The binder covered a surface where helices bearing hydrophobic and positively charged side chains lie beside a loop and a stretch of strands. That surface belongs to the FtsK domain of the DNA translocase FtsK from Rickettsia typhi, and the binder was a 67-residue minibinder. All structures and outcomes here were computed, so experiments might show something different.

Target sequence: GKPLIADLARMPHLLVAGTTGSGKSVGINAMIVSLLYRYTPEECRFIMIDPKMLELSAYDGIPHLLTPVVTEPSKAVIALKWAVKEMENRYRMMSNIGVKNIAGYNEKILEAVKENRVIERPIQTGFDPETGKPIYETVTMNMAKLPYIVVIVDEMADLMLVSGKDIEMLIQRLAQMARAAGIHIIMATQRPSVDVITGVIKANFPSRISFKVTSKIDSR

Starting binder: MSEEARELLRVLRRALREVKRDARETGFDARLFVSIYVDEAVDELGGRFDFDFARRLLLRMVEEAER

Folding the sequences together gives this model.
Amino acid sequence: GKPLIADLARMPHLLVAGTTGSGKSVGINAMIVSLLYRYTPEECRFIMIDPKMLELSAYDGIPHLLTPVVTEPSKAVIALKWAVKEMENRYRMMSNIGVKNIAGYNEKILEAVKENRVIERPIQTGFDPETGKPIYETVTMNMAKLPYIVVIVDEMADLMLVSGKDIEMLIQRLAQMARAAGIHIIMATQRPSVDVITGVIKANFPSRISFKVTSKIDSR
Amino acid sequence: MSEEARELLRVLRRALREVKRDARETGFDARLFVSIYVDEAVDELGGRFDFDFARRLLLRMVEEAER
Repeated sequence: GKPLIADLARMPHLLVAGTTGSGKSVGINAMIVSLLYRYTPEECRFIMIDPKMLELSAYDGIPHLLTPVVTEPSKAVIALKWAVKEMENRYRMMSNIGVKNIAGYNEKILEAVKENRVIERPIQTGFDPETGKPIYETVTMNMAKLPYIVVIVDEMADLMLVSGKDIEMLIQRLAQMARAAGIHIIMATQRPSVDVITGVIKANFPSRISFKVTSKIDSR
Repeated sequence: MSEEARELLRVLRRALREVKRDARETGFDARLFVSIYVDEAVDELGGRFDFDFARRLLLRMVEEAER
């Protein structure tokens, strides 16, 4: 069998395709359970998008979730927007302390905490009422590790029907840059058509798992 | 208070209303929406304000509104 996900730092963005009865659901649940077994909520958080309300609702209430399981396509767009903004914020945080990825960021935070040190930076906190110029103060950064975030979309077809342009744009942004920020995507569909798995999606998800279908549609 | 600060607060108050509306409609934690609307606010203001400053201010406004 294929290995379970063992290390989030090396996890690729995954596109999972398969029709009813193909093992797609078993595979996705095995990945989720593997992550839950290995990681605490402080190490890994989830956004789970389940428009059919069938596969991921069992995970509602686990402490690793950032939001309740998302079932409406409009809320899925909002959740993906948040993931993009979190990615951008993490790049700013990494830049502020001179690291290139979340593993480096977390290592520096832990090192500083172990040495009982804080990391400080200047930020704008106001304006001089007489000149209107920015006032800067030195502030302490949040000295906590950043969890990895795994975004799971159980069925893309439902999202692509309602908000396909928005979804595609957000997925492209995440696929291009999110891994260094510790944000990973598992996207699944039971309808692997060109309307769902577009050229943009294929170009940005080189790691693909296709479960054998009961019909001879396309397993690419 | 300067004209620039007044403008920032006006934009952030509008952002606060958006945050509260989206949180109510989705059931998500209001704090999740802060980065989305701060990014829009900073863009609207032409990048004149530090993103982290605006974010902390809006987050504080959200926390005060929930007290």

The first mutant changed F to W at position 28, F to Y at 51 and D to E at 52. Against the start, its predicted binding was stronger, and it became the working design. The start had no reliable placement. Now binder W28 nestled among target T67, V70, K75, I78 and A79, binder Y51 hydrogen-bonded to target R92, and binder E52 grazed target R121. The larger ring and added hydroxyl plausibly supplied anchors.

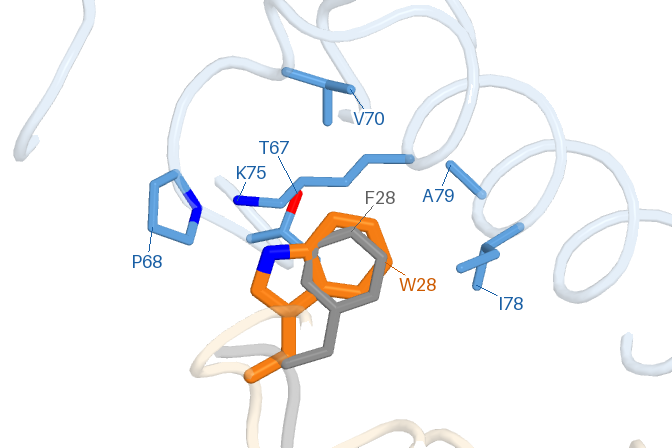
F to W at position 28, with the old side chain gray, the new one orange and target residues, including V70, I78 and A79, blue. Throughout, dashed lines are the polar contacts of just the one model drawn; the description keeps to bonds found in a majority of the models.

With S to Y at position 35, D to R at 39 and R to M at 56, predicted affinity sank far below the working design's. No dependable pose remained. Binder D39 had formed salt bridges with target K85 and R92, so arginine may have brought repulsion, while tyrosine may have crowded target W82.

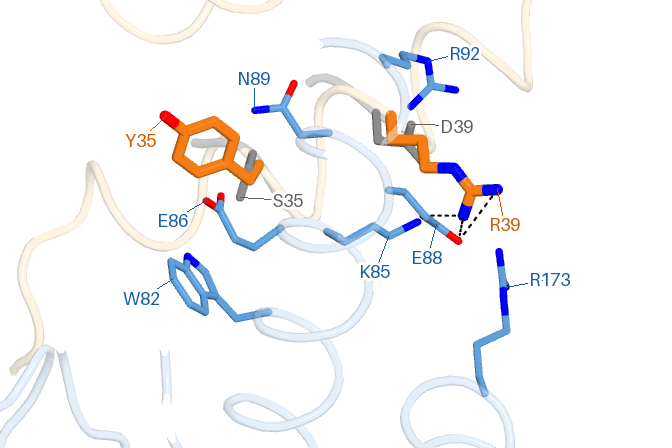
D to R at position 39 and S to Y at 35, near target W82, K85 and R92.

Changing E to R at position 25 and I to F at 36 was expected to make binding far better, and both changes were kept. Binder residue 25 only brushed target K75 either way. Binder F36 retained isoleucine's contacts with target K81 and W82 and exchanged K85 for I78, suggesting that a ring suited this hydrophobic patch.

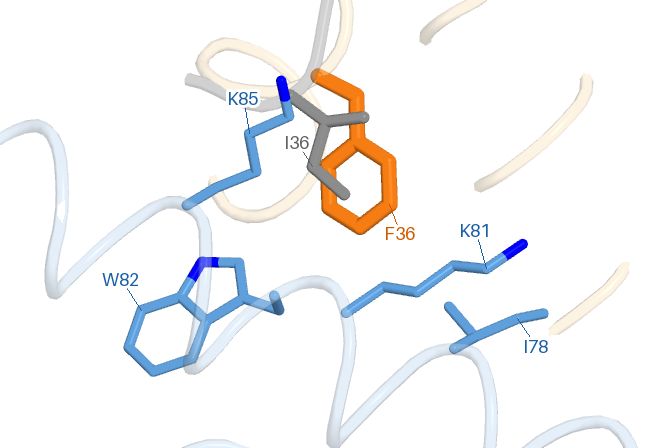
I to F at position 36, beside target I78, K81, W82 and K85.

Given T to D at position 26, Y to Q at 51 and R to H at 56, the mutant was predicted to bind less readily and was dropped. Hydrogen bonds from binder 26 to target K75 and from binder 56 to the target's T140 backbone disappeared. Binder Q51 still lay against target R92, but binder D39 lost its salt bridge there. These polar losses probably added up.

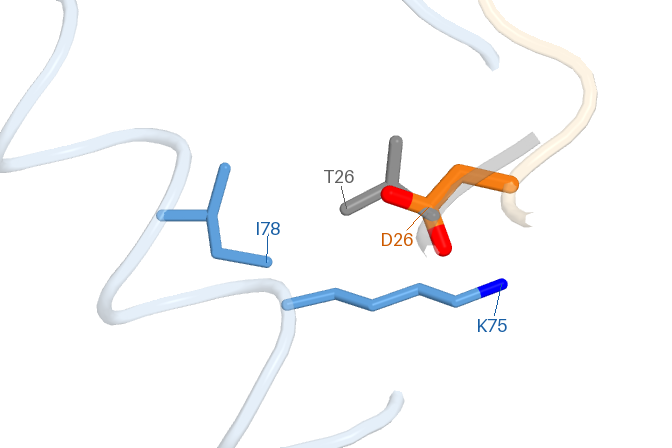
T to D at position 26, near target K75 and I78.

R to E at position 13 with A to I at 54 gave stronger modelled binding than the working design and was carried forward. Neither position touched the target consistently, before or after. Binder R48 gained a backbone hydrogen bond with target G126, and binder R56 met target V139, but the contacts did not reveal why.

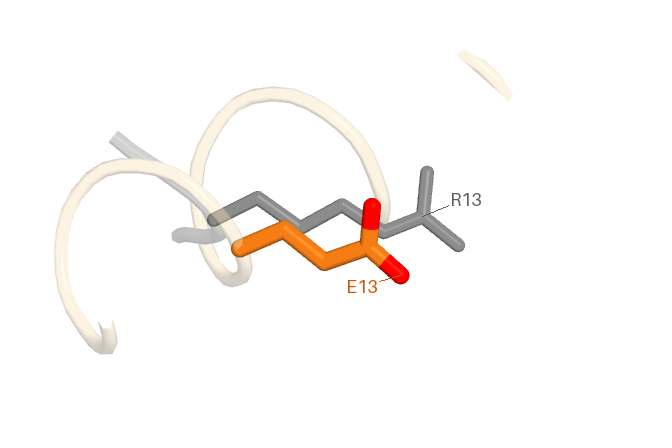
R to E at position 13, with no target residue close enough to draw.

The predicted affinity of the mutant with W to R at position 28, S to A at 35 and F to L at 36 fell far below the working design's. It could not be placed reliably. Both binder rings had rested on target I78, so removing them together probably dismantled a hydrophobic anchor.

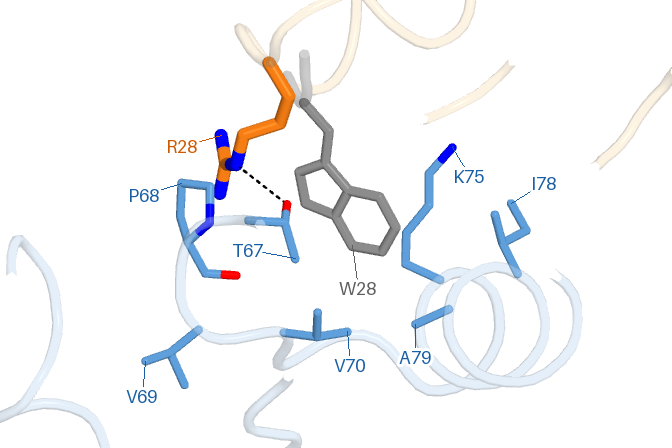
W to R at position 28, among target T67, V70, K75 and I78.

With A to Q at position 5, L to E at 9 and V to I at 19, binding was expected to be slightly better, and this became the working design. None of these residues, old or new, held a steady target contact. Some interactions elsewhere vanished, including binder D50's salt bridge with target R121, leaving the small gain unexplained.

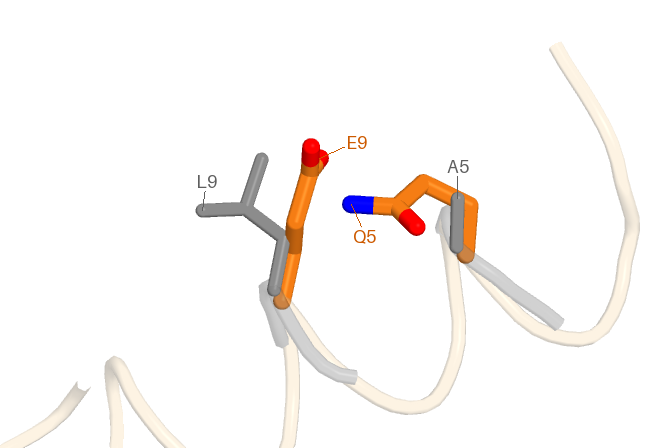
A to Q at position 5 and L to E at 9, with no target residue nearby.

Carrying E to A at position 4, W to E at 28 and L to E at 57, the mutant bound far less readily in the prediction. Binder E28 made a salt bridge with target K75 but gave up tryptophan's contacts with target T67, V70, I78 and A79. A charge pair apparently could not replace that broad packing, even with binder A4 now against target F127.

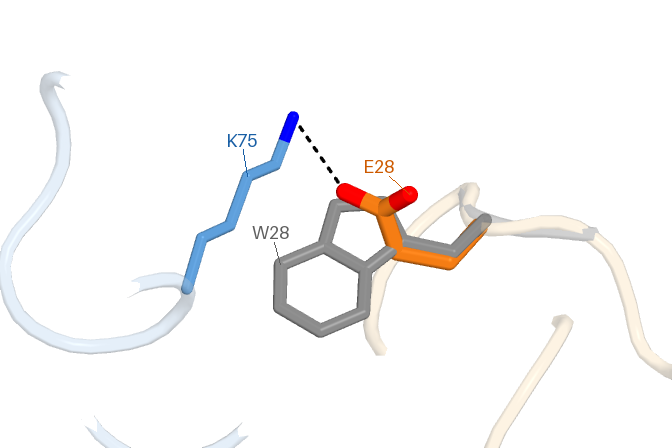
W to E at position 28 near target K75, with the old binder overlaid on the new pose.

F to I at position 36, E to W at 52 and R to I at 56 left computed binding weaker than the working design's. Binder 36 no longer reached target I78, and binder 56 lost its hydrogen bond to the target's T140 backbone. Binder W52 spread across target R92, M93, R121 and M141, seemingly without repaying those losses.

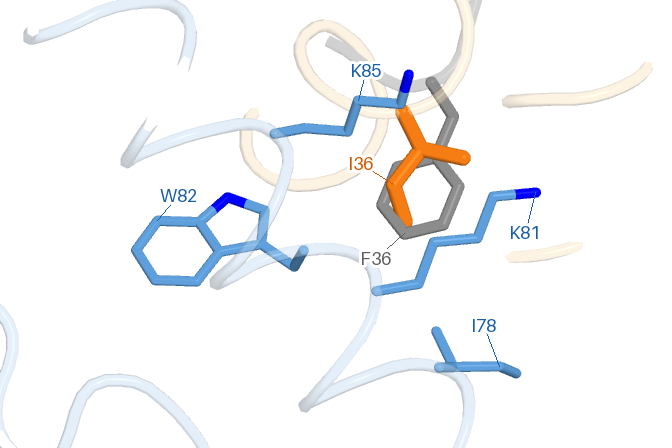
F to I at position 36, beside target I78, K81 and W82.

For F to Y at position 49, Y to W at 51 and E to F at 52, predicted affinity stayed about level, and the working design was retained. Binder 49 still covered target T125 and G126. The new rings at 51 and 52 gathered around target R92, but the hydrogen bonds from binder 51 and 56 were gone. Added packing may have offset lost polar contacts.

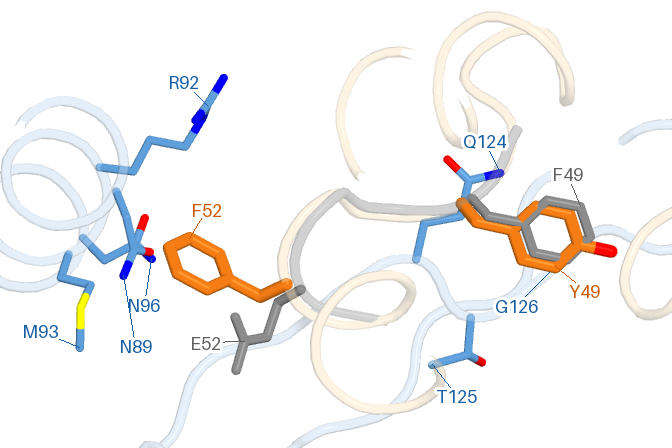
F to Y at position 49 and E to F at 52, near target R92, M93, T125 and G126.

Changing T to D at position 26, R to T at 48 and D to W at 50 made expected binding far poorer. Binder 26 kept its backbone hydrogen bond to target K75. However, binder 48 and 50 both lost their backbone bonds to target Q124, and W50 paired with target T125 instead. This shift along the strand may have been costly.

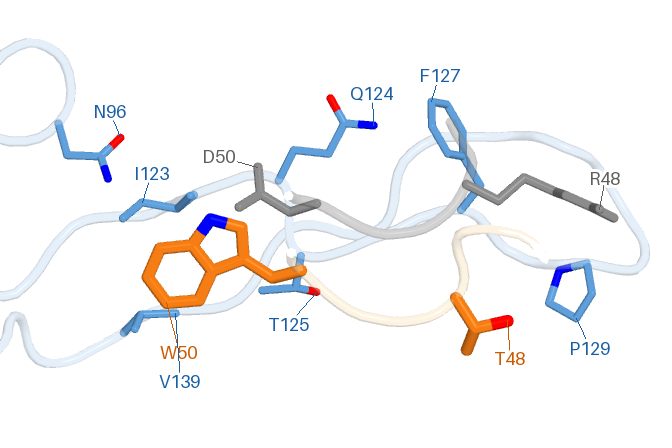
D to W at position 50 and R to T at 48, along target I123, Q124, T125 and F127.

Given F to Y at position 33 and D to V at 50, the mutant was predicted to bind far less readily. No convincing arrangement emerged. Binder F33 had leaned on target I78, where a hydroxyl might fit poorly, and valine may have distorted the binder loop that paired with target Q124.

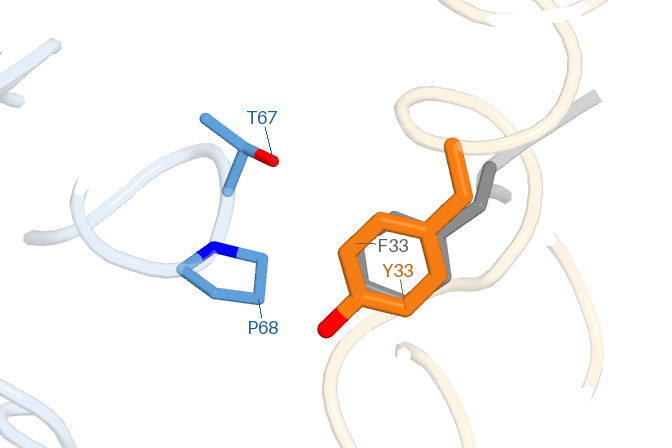
F to Y at position 33 near target T67 and P68, with the old binder overlaid on the new pose.

W to F at position 28 with R to K at 48 was computed to bind more weakly than the working design. Binder F28 still touched target T67, V70 and I78 but no longer reached K75 or A79. Binder K48 preserved arginine's contacts with target Q124 and F127, while binder D39 and Y51 lost their polar links to target R92. The smaller ring may have anchored less well, though neither change was tested alone.

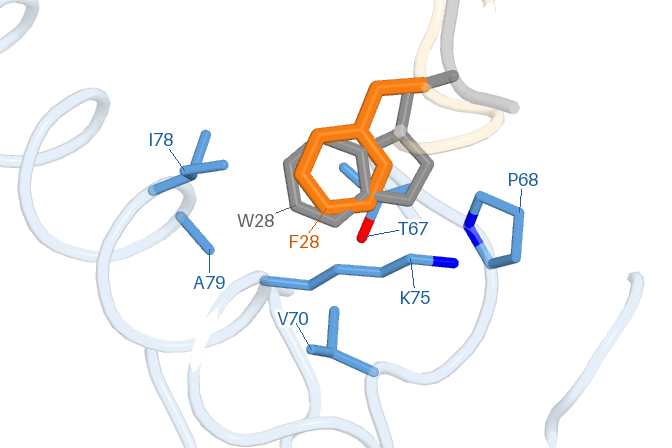
W to F at position 28, among target T67, V70, K75, I78 and A79.

With D to L at position 50 and Y to E at 51, modelled affinity dropped far below the working design's. The mutant's placement was uncertain. Binder D50 had paired with the target's Q124 backbone, and binder Y51 had both touched and hydrogen-bonded to target R92. Glutamate offered that arginine an opposite charge, but apparently could not compensate for losing the aspartate and the ring.

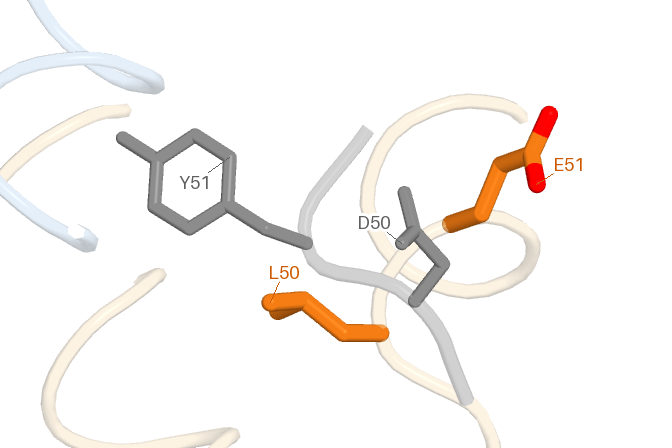
D to L at position 50 and Y to E at 51, with the old binder overlaid on the new pose and no target residue close enough to draw.

The best design overall combined the first, third, fifth and seventh mutants' changes. It was predicted to bind far better than the start, through a confidently modelled interface.

Final binder: MSEEQRELERVLERALREIKRDARRTGWDARLFVSFYVDEAVDELGGRFDYEFIRRLLLRMVEEAER

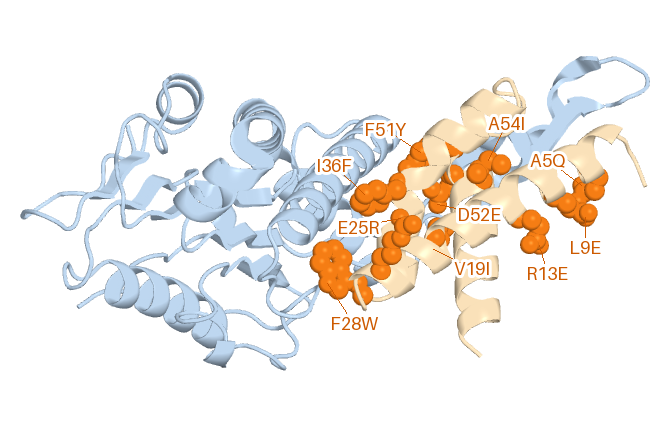
The final complex, with the target pale blue, the binder pale orange and side chains that differ from the start as orange spheres.

Because changes always came in groups, each position's preference is an inference. The predictions favored aromatic binder side chains around target I78 and W82: tryptophan at 28 and phenylalanine at 33 and 36. They also favored aspartate at binder 39, facing target K85 and R92, and a ring at 51 against R92. Along the target's strands, they favored keeping binder R48 and D50 bonded through their backbones to target Q124, a ring at 49, and binder R56 reaching target T140. Charge at binder 28, positive charge at 39, aliphatic residues at 36 and hydrophobic replacements at 50 all accompanied weaker predicted binding, making them the changes to avoid.